The target is a pentapeptide repeat-containing protein from Cyanophyceae.

Target sequence: MNENTDQSRSFTVGDVGGDFKPIGSAMMSDNVQISGTVAESINQLPASPDPTKPGIKELLSQLIEAISTSSDLNDEDKAEALDQVKILAEVGNNPNDEAMKKKAKTAIKILKGTVSGLPNVAKLADSCSKLLPLITNLLGL

Starting minibinder sequence: QRRRIRRLLRRFYRGVLSDDDEDDDEDDEYDLMLFSYRYRLRRARRRGDPRRMRRIMRRLRRHLGKFLDPDDEEEFAEEFEKVAELLLRRQ

The predicted pose of the binder on its target:
Amino acid sequence: MNENTDQSRSFTVGDVGGDFKPIGSAMMSDNVQISGTVAESINQLPASPDPTKPGIKELLSQLIEAISTSSDLNDEDKAEALDQVKILAEVGNNPNDEAMKKKAKTAIKILKGTVSGLPNVAKLADSCSKLLPLITNLLGL
Amino acid sequence: QRRRIRRLLRRFYRGVLSDDDEDDDEDDEYDLMLFSYRYRLRRARRRGDPRRMRRIMRRLRRHLGKFLDPDDEEEFAEEFEKVAELLLRRQ
Repeated sequence: MNENTDQSRSFTVGDVGGDFKPIGSAMMSDNVQISGTVAESINQLPASPDPTKPGIKELLSQLIEAISTSSDLNDEDKAEALDQVKILAEVGNNPNDEAMKKKAKTAIKILKGTVSGLPNVAKLADSCSKLLPLITNLLGL
Repeated sequence: QRRRIRRLLRRFYRGVLSDDDEDDDEDDEYDLMLFSYRYRLRRARRRGDPRRMRRIMRRLRRHLGKFLDPDDEEEFAEEFEKVAELLLRRQ
């Protein structure tokens, strides 16, 4: 495809074609209308000290992005799924709380169930199949 | 086979009406789907939101149909509508 030097297609940073939406945390926050408590719970988690091995913060962030950008869930279902992710983040912040771990096991089960009803080609189902086992392991569930 | 559908839907119905927290021991995609819909219906019922309940039931019917033999679809549709009517009346 030909590119042009015409600035009227204007963007300020690295060009991506057509009607491609910019990738960024601002768009993700805006689309999902994440309450401050979900974002705050994730931000409090320790980042992985090894950049080649994602930790719980990175995995939950990827899960939030997958839910927030999904075209297979409506806004109500996204909000309910994000409520479950908040519970997972709270367990990450309180790893010694056995009552919280029980709630996290339920949250994992709800998320698995939510995506099991989606079409096999849904990106969210694929993302959850990869992320949820890793999250479960890291949280000790 | 067909009696399993009725029994399953009745258990699902009772789970939606109950405040009972379920155990976490079942892992089959089918059981996980039912667990999730039961949880979501229970929340919608507690909030008194019949429009959301109806939406959830409609999605559940479609998703359950994917797990059933084609020979069971007609009986399933009949039993599902009975359960749906009971749940919507009992909110």

All structures and binding outcomes here are computational estimates, and none has been measured.

When Glu22→Tyr and Asp24→Glu are introduced into the starting binder, predicted binding is essentially unchanged. Both sit in a binder loop. Position 22 has no stable target contact before or after, and position 24 only grazes target Lys109 either way, although the pose shifts. The starting design remains the parent sequence, on which the next mutant is built.

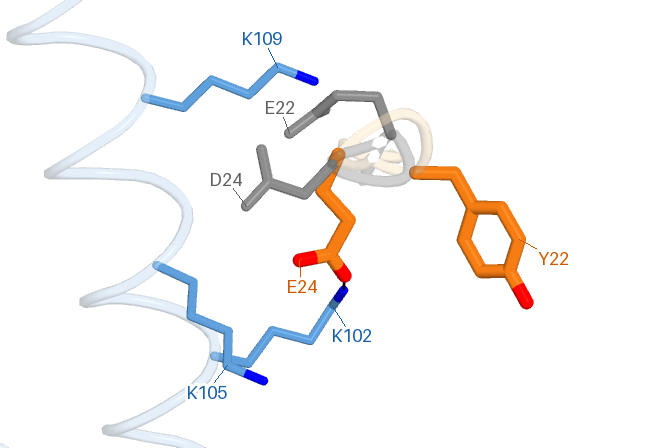
Asp24→Glu and Glu22→Tyr with target Lys102, Lys105 and Lys109; old side chains are gray, new ones orange and target residues blue. Each close-up shows one of several predicted models, with close polar atoms joined by dashes; the text follows the consensus of the predictions, so the two can differ.

The mutant carrying Arg40→Tyr and His63→Asn is predicted to be a stronger binder. In binder helix 2, Arg40 forms salt bridges with target Asp77 and Glu80; the tyrosine instead lies against Glu80 and Ile110 and hydrogen-bonds to Thr114. A ring with a hydroxyl may suit this partly nonpolar patch, though its effect is not isolated. In helix 3, position 63 loses contact with target Gly117. Both edits are kept.

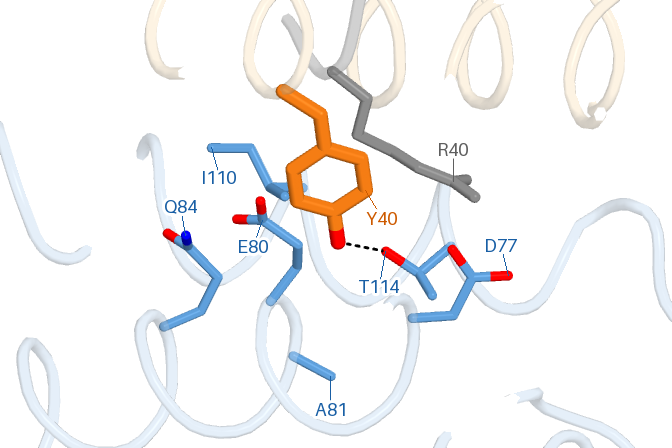
Arg40→Tyr with target Asp77, Glu80, Ile110 and Thr114.

Together, Ser36→Ala and Arg43→Lys in helix 2 enhance predicted affinity. Alanine gives up serine's hydrogen bonds to the target backbone but still fits against Ile110 and Gly113. Lysine keeps the salt bridges to target Glu80 and Asp83 and adds packing against Glu80. Binder Lys66 also gains hydrogen bonds to target Asn120 and the Ser116 backbone. Any of these may help, and both edits join the parent sequence.

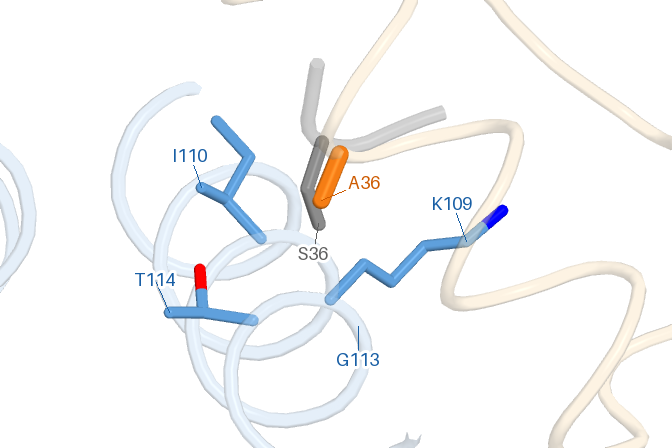
Ser36→Ala with target Ile110, Gly113 and Thr114.

With Met33→Gln and Tyr39→Trp, the modelled complex binds less tightly. Both are in helix 2. Gln33 rests on target Gly117, which methionine only brushes, and Trp39 reaches Thr106 as well as Ile110. However, binder Lys66 loses its contacts with target Ser116, Gly117 and Asn120, which may outweigh the extra packing. Neither edit is kept.

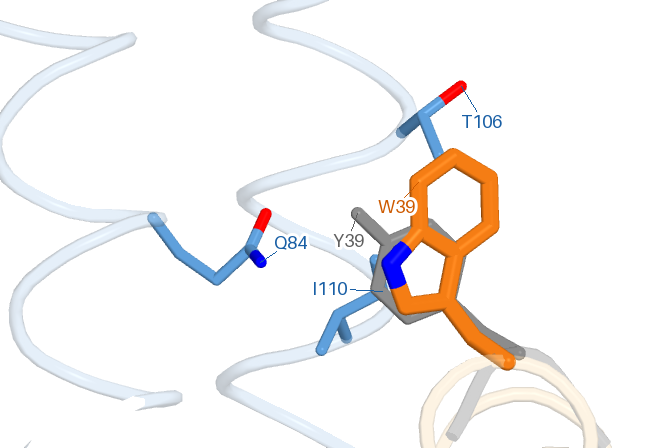
Tyr39→Trp with target Gln84, Thr106 and Ile110.

Following Arg52→His and Asn63→Leu in helix 3, predicted binding is severely impaired, and no reliable pose emerges. In the parent sequence, Arg52 pairs with target Glu76 and Glu80, and Asn63 now lies against Gly117. A shorter, mostly neutral histidine probably cannot replace those salt bridges, but the leucine may share the blame. Both are discarded.

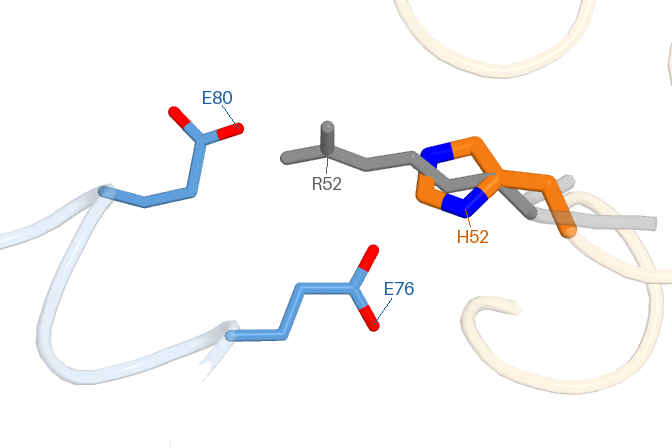
Arg52→His with target Glu76 and Glu80.

When Leu32→Gly is introduced, binding is predicted to weaken. Leucine lies against target Lys109 and Lys112, whereas glycine only skims Gly113, and the contacts of binder Lys66 rearrange. Lost packing on the lysines' hydrocarbon stems is a likely cause, and glycine may also loosen helix 2. Leu32 stays.

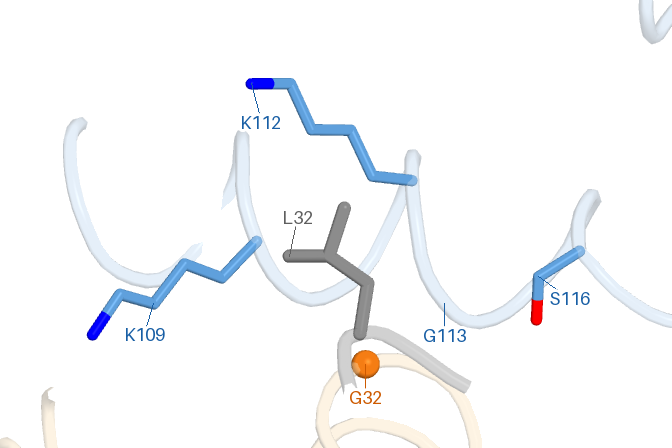
Leu32→Gly with target Lys109, Lys112 and Gly113.

The mutant with Phe35→Trp and Tyr39→Gly is a far weaker predicted binder and cannot be placed with confidence. In the parent sequence, these helix 2 rings both touch target Ile110, and Phe35 also meets Thr106 and Lys109. Removing one ring while enlarging the other plausibly disrupts that packing. The edits are dropped.

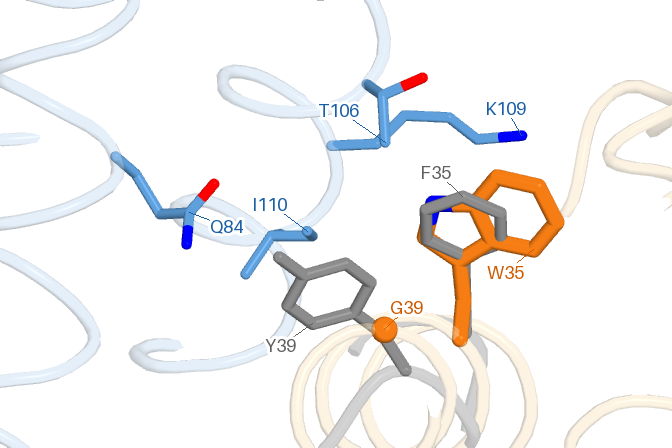
Phe35→Trp and Tyr39→Gly with target Gln84, Thr106, Lys109 and Ile110.

Combining Lys43→Tyr with Asn63→His sharply reduces predicted affinity and leaves the pose uncertain. Tyrosine cannot reproduce the lysine's salt bridges to target Glu80 and Asp83. Since His63 sits against target Gly117 in the starting design, the lost charge is the likelier cause, though it is not tested alone. The parent sequence stands.

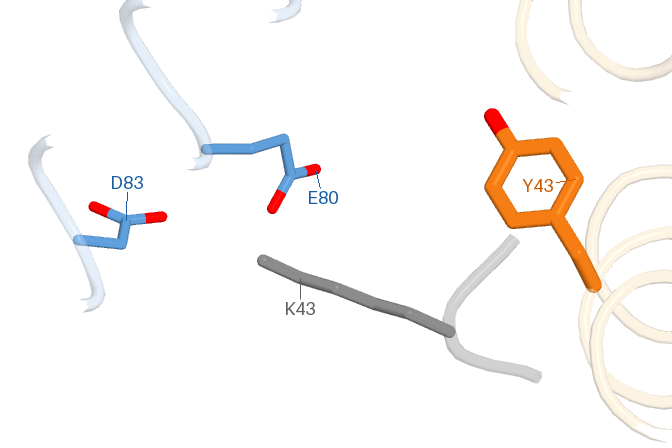
Lys43→Tyr with target Glu80 and Asp83.

With Glu29→Leu and Ala36→Met, the complex is expected to bind much less tightly, with no dependable pose. In helix 2 of the parent sequence, Glu29 touches target Ser116, and Ala36 sits against Ile110 and Gly113. Methionine may be too large for that space, or replacing the glutamate may do the damage. Neither edit is carried forward.

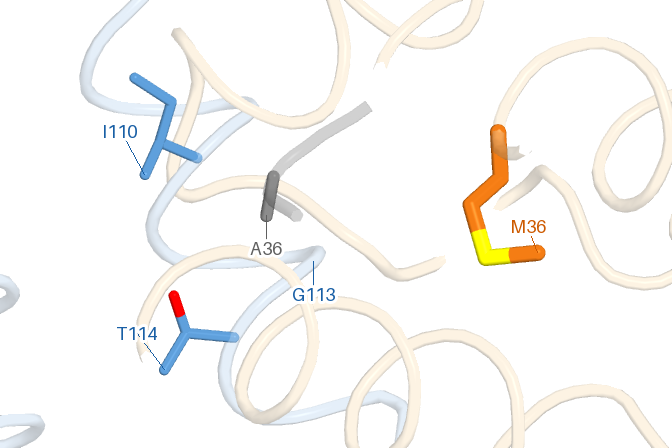
Ala36→Met with target Ile110, Gly113 and Thr114.

Following Met33→Gln and Tyr39→Phe, the complex shows impaired predicted binding. Position 33 still only brushes the target, and phenylalanine preserves the contact with target Ile110, but binder Lys66 loses its hold on target Ser116, Gly117 and Leu118. Both Gln33 mutants disturb Lys66, which casts suspicion on the glutamine, although both also alter Tyr39. The pair is rejected.

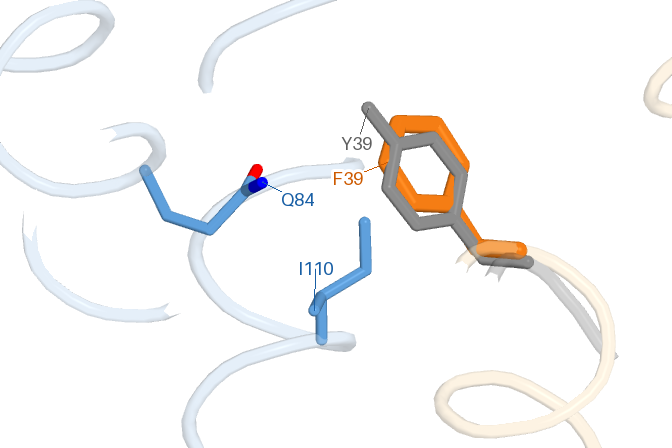
Tyr39→Phe with target Gln84 and Ile110.

Introducing Asn63→Ser leaves predicted binding about the same. Serine keeps the contact with target Gly117 and adds a hydrogen bond to its backbone, while binder Met33 replaces Lys66 in packing against that glycine. Either small polar residue seems acceptable, and the parent sequence retains Asn63.

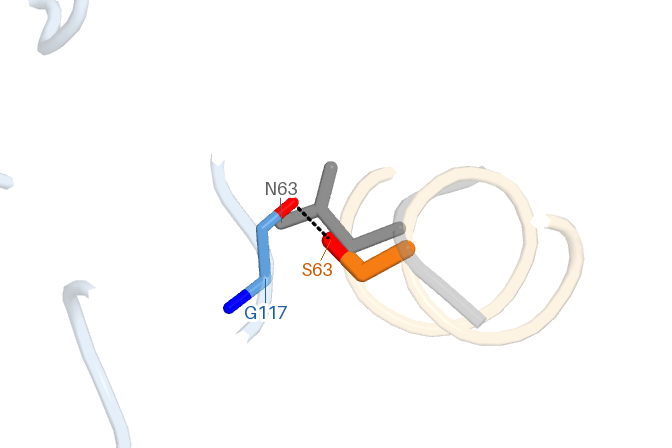
Asn63→Ser with target Gly117.

The Phe35→Asn mutant is predicted to be about as effective a binder as the parent sequence. Phenylalanine covers target Thr106, Lys109 and Ile110, while asparagine scarcely reaches the latter two; elsewhere, binder Arg55 gains packing against target Glu76. Despite its contacts, the ring appears dispensable. The edit is not adopted.

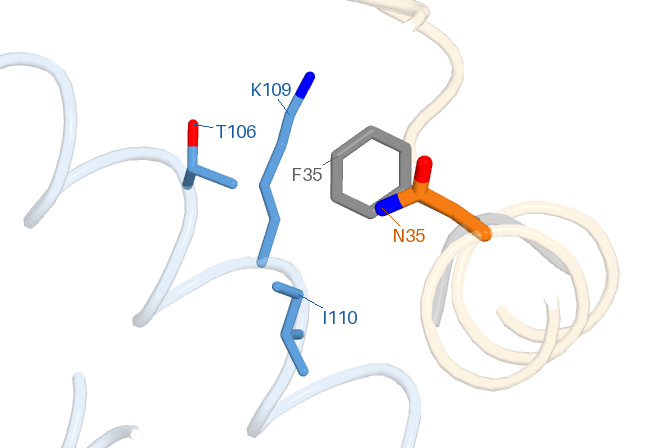
Phe35→Asn with target Thr106, Lys109 and Ile110.

Pairing Asp27→Glu with Phe35→Trp lowers computed affinity. Loop position 27 makes no lasting target contact in either form, and tryptophan meets the same target residues as phenylalanine, so the contacts do not explain the loss. Both Trp35 mutants fare worse, hinting at excess bulk, but neither isolates it. The parent sequence is unchanged.

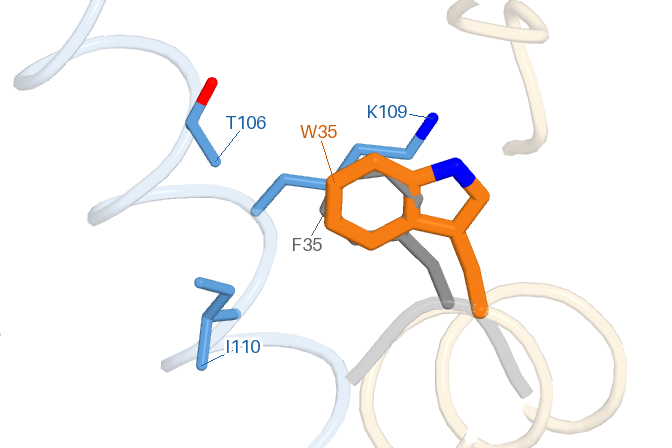
Phe35→Trp with target Thr106, Lys109 and Ile110.

With Arg59→Ser in helix 3, the modelled complex binds about as tightly as before. The salt bridge to target Asp77 dwindles to a faint contact, while binder Asp23 gains a salt bridge to target Lys109. The lost bridge may matter little, or the new one may compensate. Arg59 is retained.

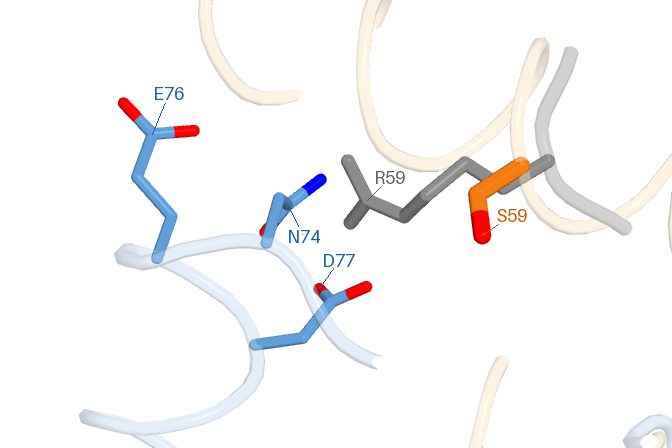
Arg59→Ser with target Asn74, Glu76 and Asp77.

Following Asp23→Glu, predicted binding is effectively unchanged. The backbone of Asp23 hydrogen-bonds to target Lys109, whereas the glutamate only grazes Lys102, and binder Arg55 picks up packing against target Glu76. This suggests that the loop's exact contacts matter little. Asp23 stays.

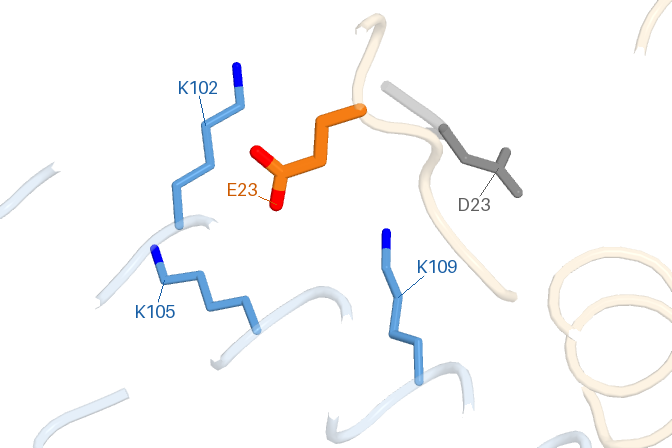
Asp23→Glu with target Lys102, Lys105 and Lys109.

When Glu29→Ile and Phe67→Leu are introduced, predicted binding is greatly weakened, and the binder has no convincing placement. In the parent sequence, both residues touch target Ser116, from helices 2 and 3 respectively. Both mutants with a hydrophobic residue at 29 do badly, so the glutamate may matter, but each carries another edit. The pair is discarded.

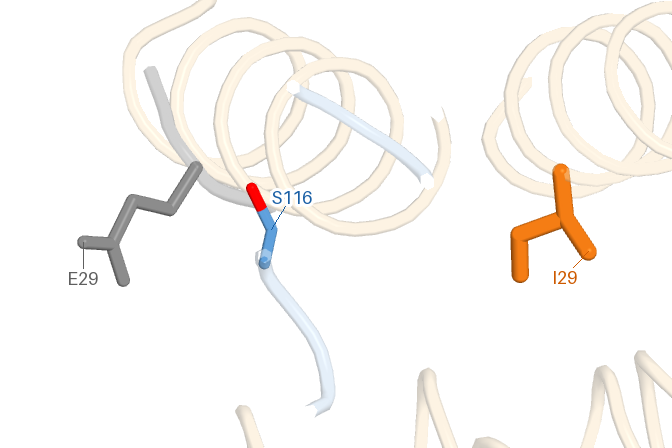
Glu29→Ile with target Ser116.

The Gly15→Phe mutant is predicted to be a stronger binder. Neither residue makes a stable target contact from this position in helix 1. Elsewhere, binder Asp23 gains a salt bridge to target Lys109, and binder Arg55 settles against target Glu76 as Arg52 loses its bridge to it. The benefit is presumably indirect, perhaps from replacing a flexible glycine in a helix. The edit is kept.

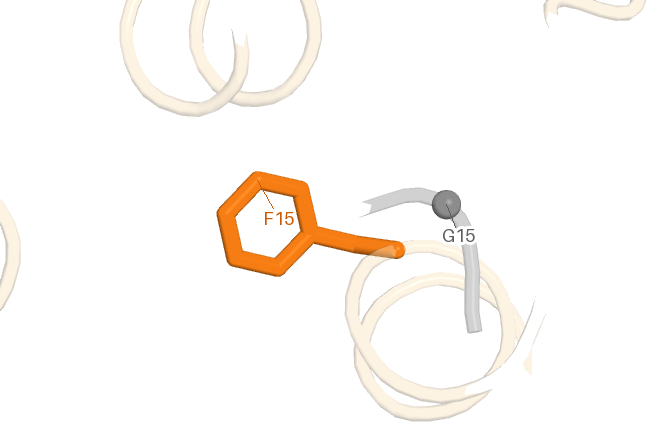
Gly15→Phe, with no target residue near enough to be drawn.

The best design overall carries Gly15→Phe, Ser36→Ala, Arg40→Tyr, Arg43→Lys and His63→Asn. It is predicted to bind far better than the starting design, with a confidently modelled interface.

Final sequence: QRRRIRRLLRRFYRFVLSDDDEDDDEDDEYDLMLFAYRYYLRKARRRGDPRRMRRIMRRLRRNLGKFLDPDDEEEFAEEFEKVAELLLRRQ

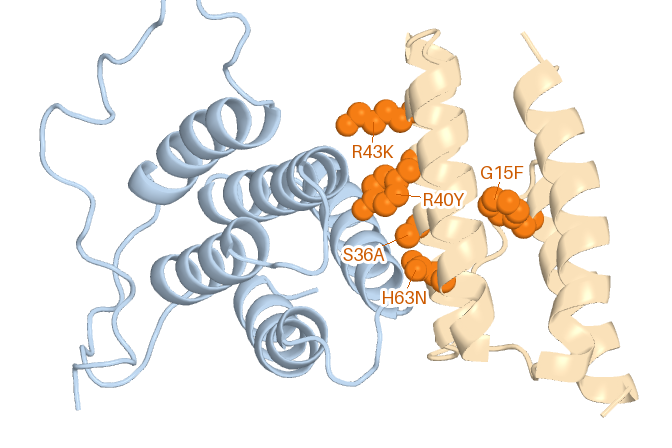
The final complex, with the target pale blue, the binder pale orange and side chains that differ from the start as orange spheres.

The predictions favor a binder whose helix 2 packs closely around target Ile110: leucine at 32 against target Lys109, a small residue at 36, and tyrosines at 39 and 40, which in the final model also hydrogen-bond to target Gln84 and Thr114. They favor positive side chains at binder positions 43 and 52, facing the acidic patch around target Glu80. On the other side, they favor keeping binder Glu29, Met33 and Phe67, a small polar residue at 63, and Lys66 hydrogen-bonded to the target stretch from Ser116 to Asn120. Phenylalanine at 15 helps without touching the target, while positions 35 and 59 each tolerate a smaller polar residue.

Glycine at binder position 32 is the clearest thing to avoid. The other warnings come from paired edits and are less certain: loss of charge at 43 or 52, extra bulk at 35 or 36, hydrophobic residues at 29, glutamine at 33, and replacement of Tyr39.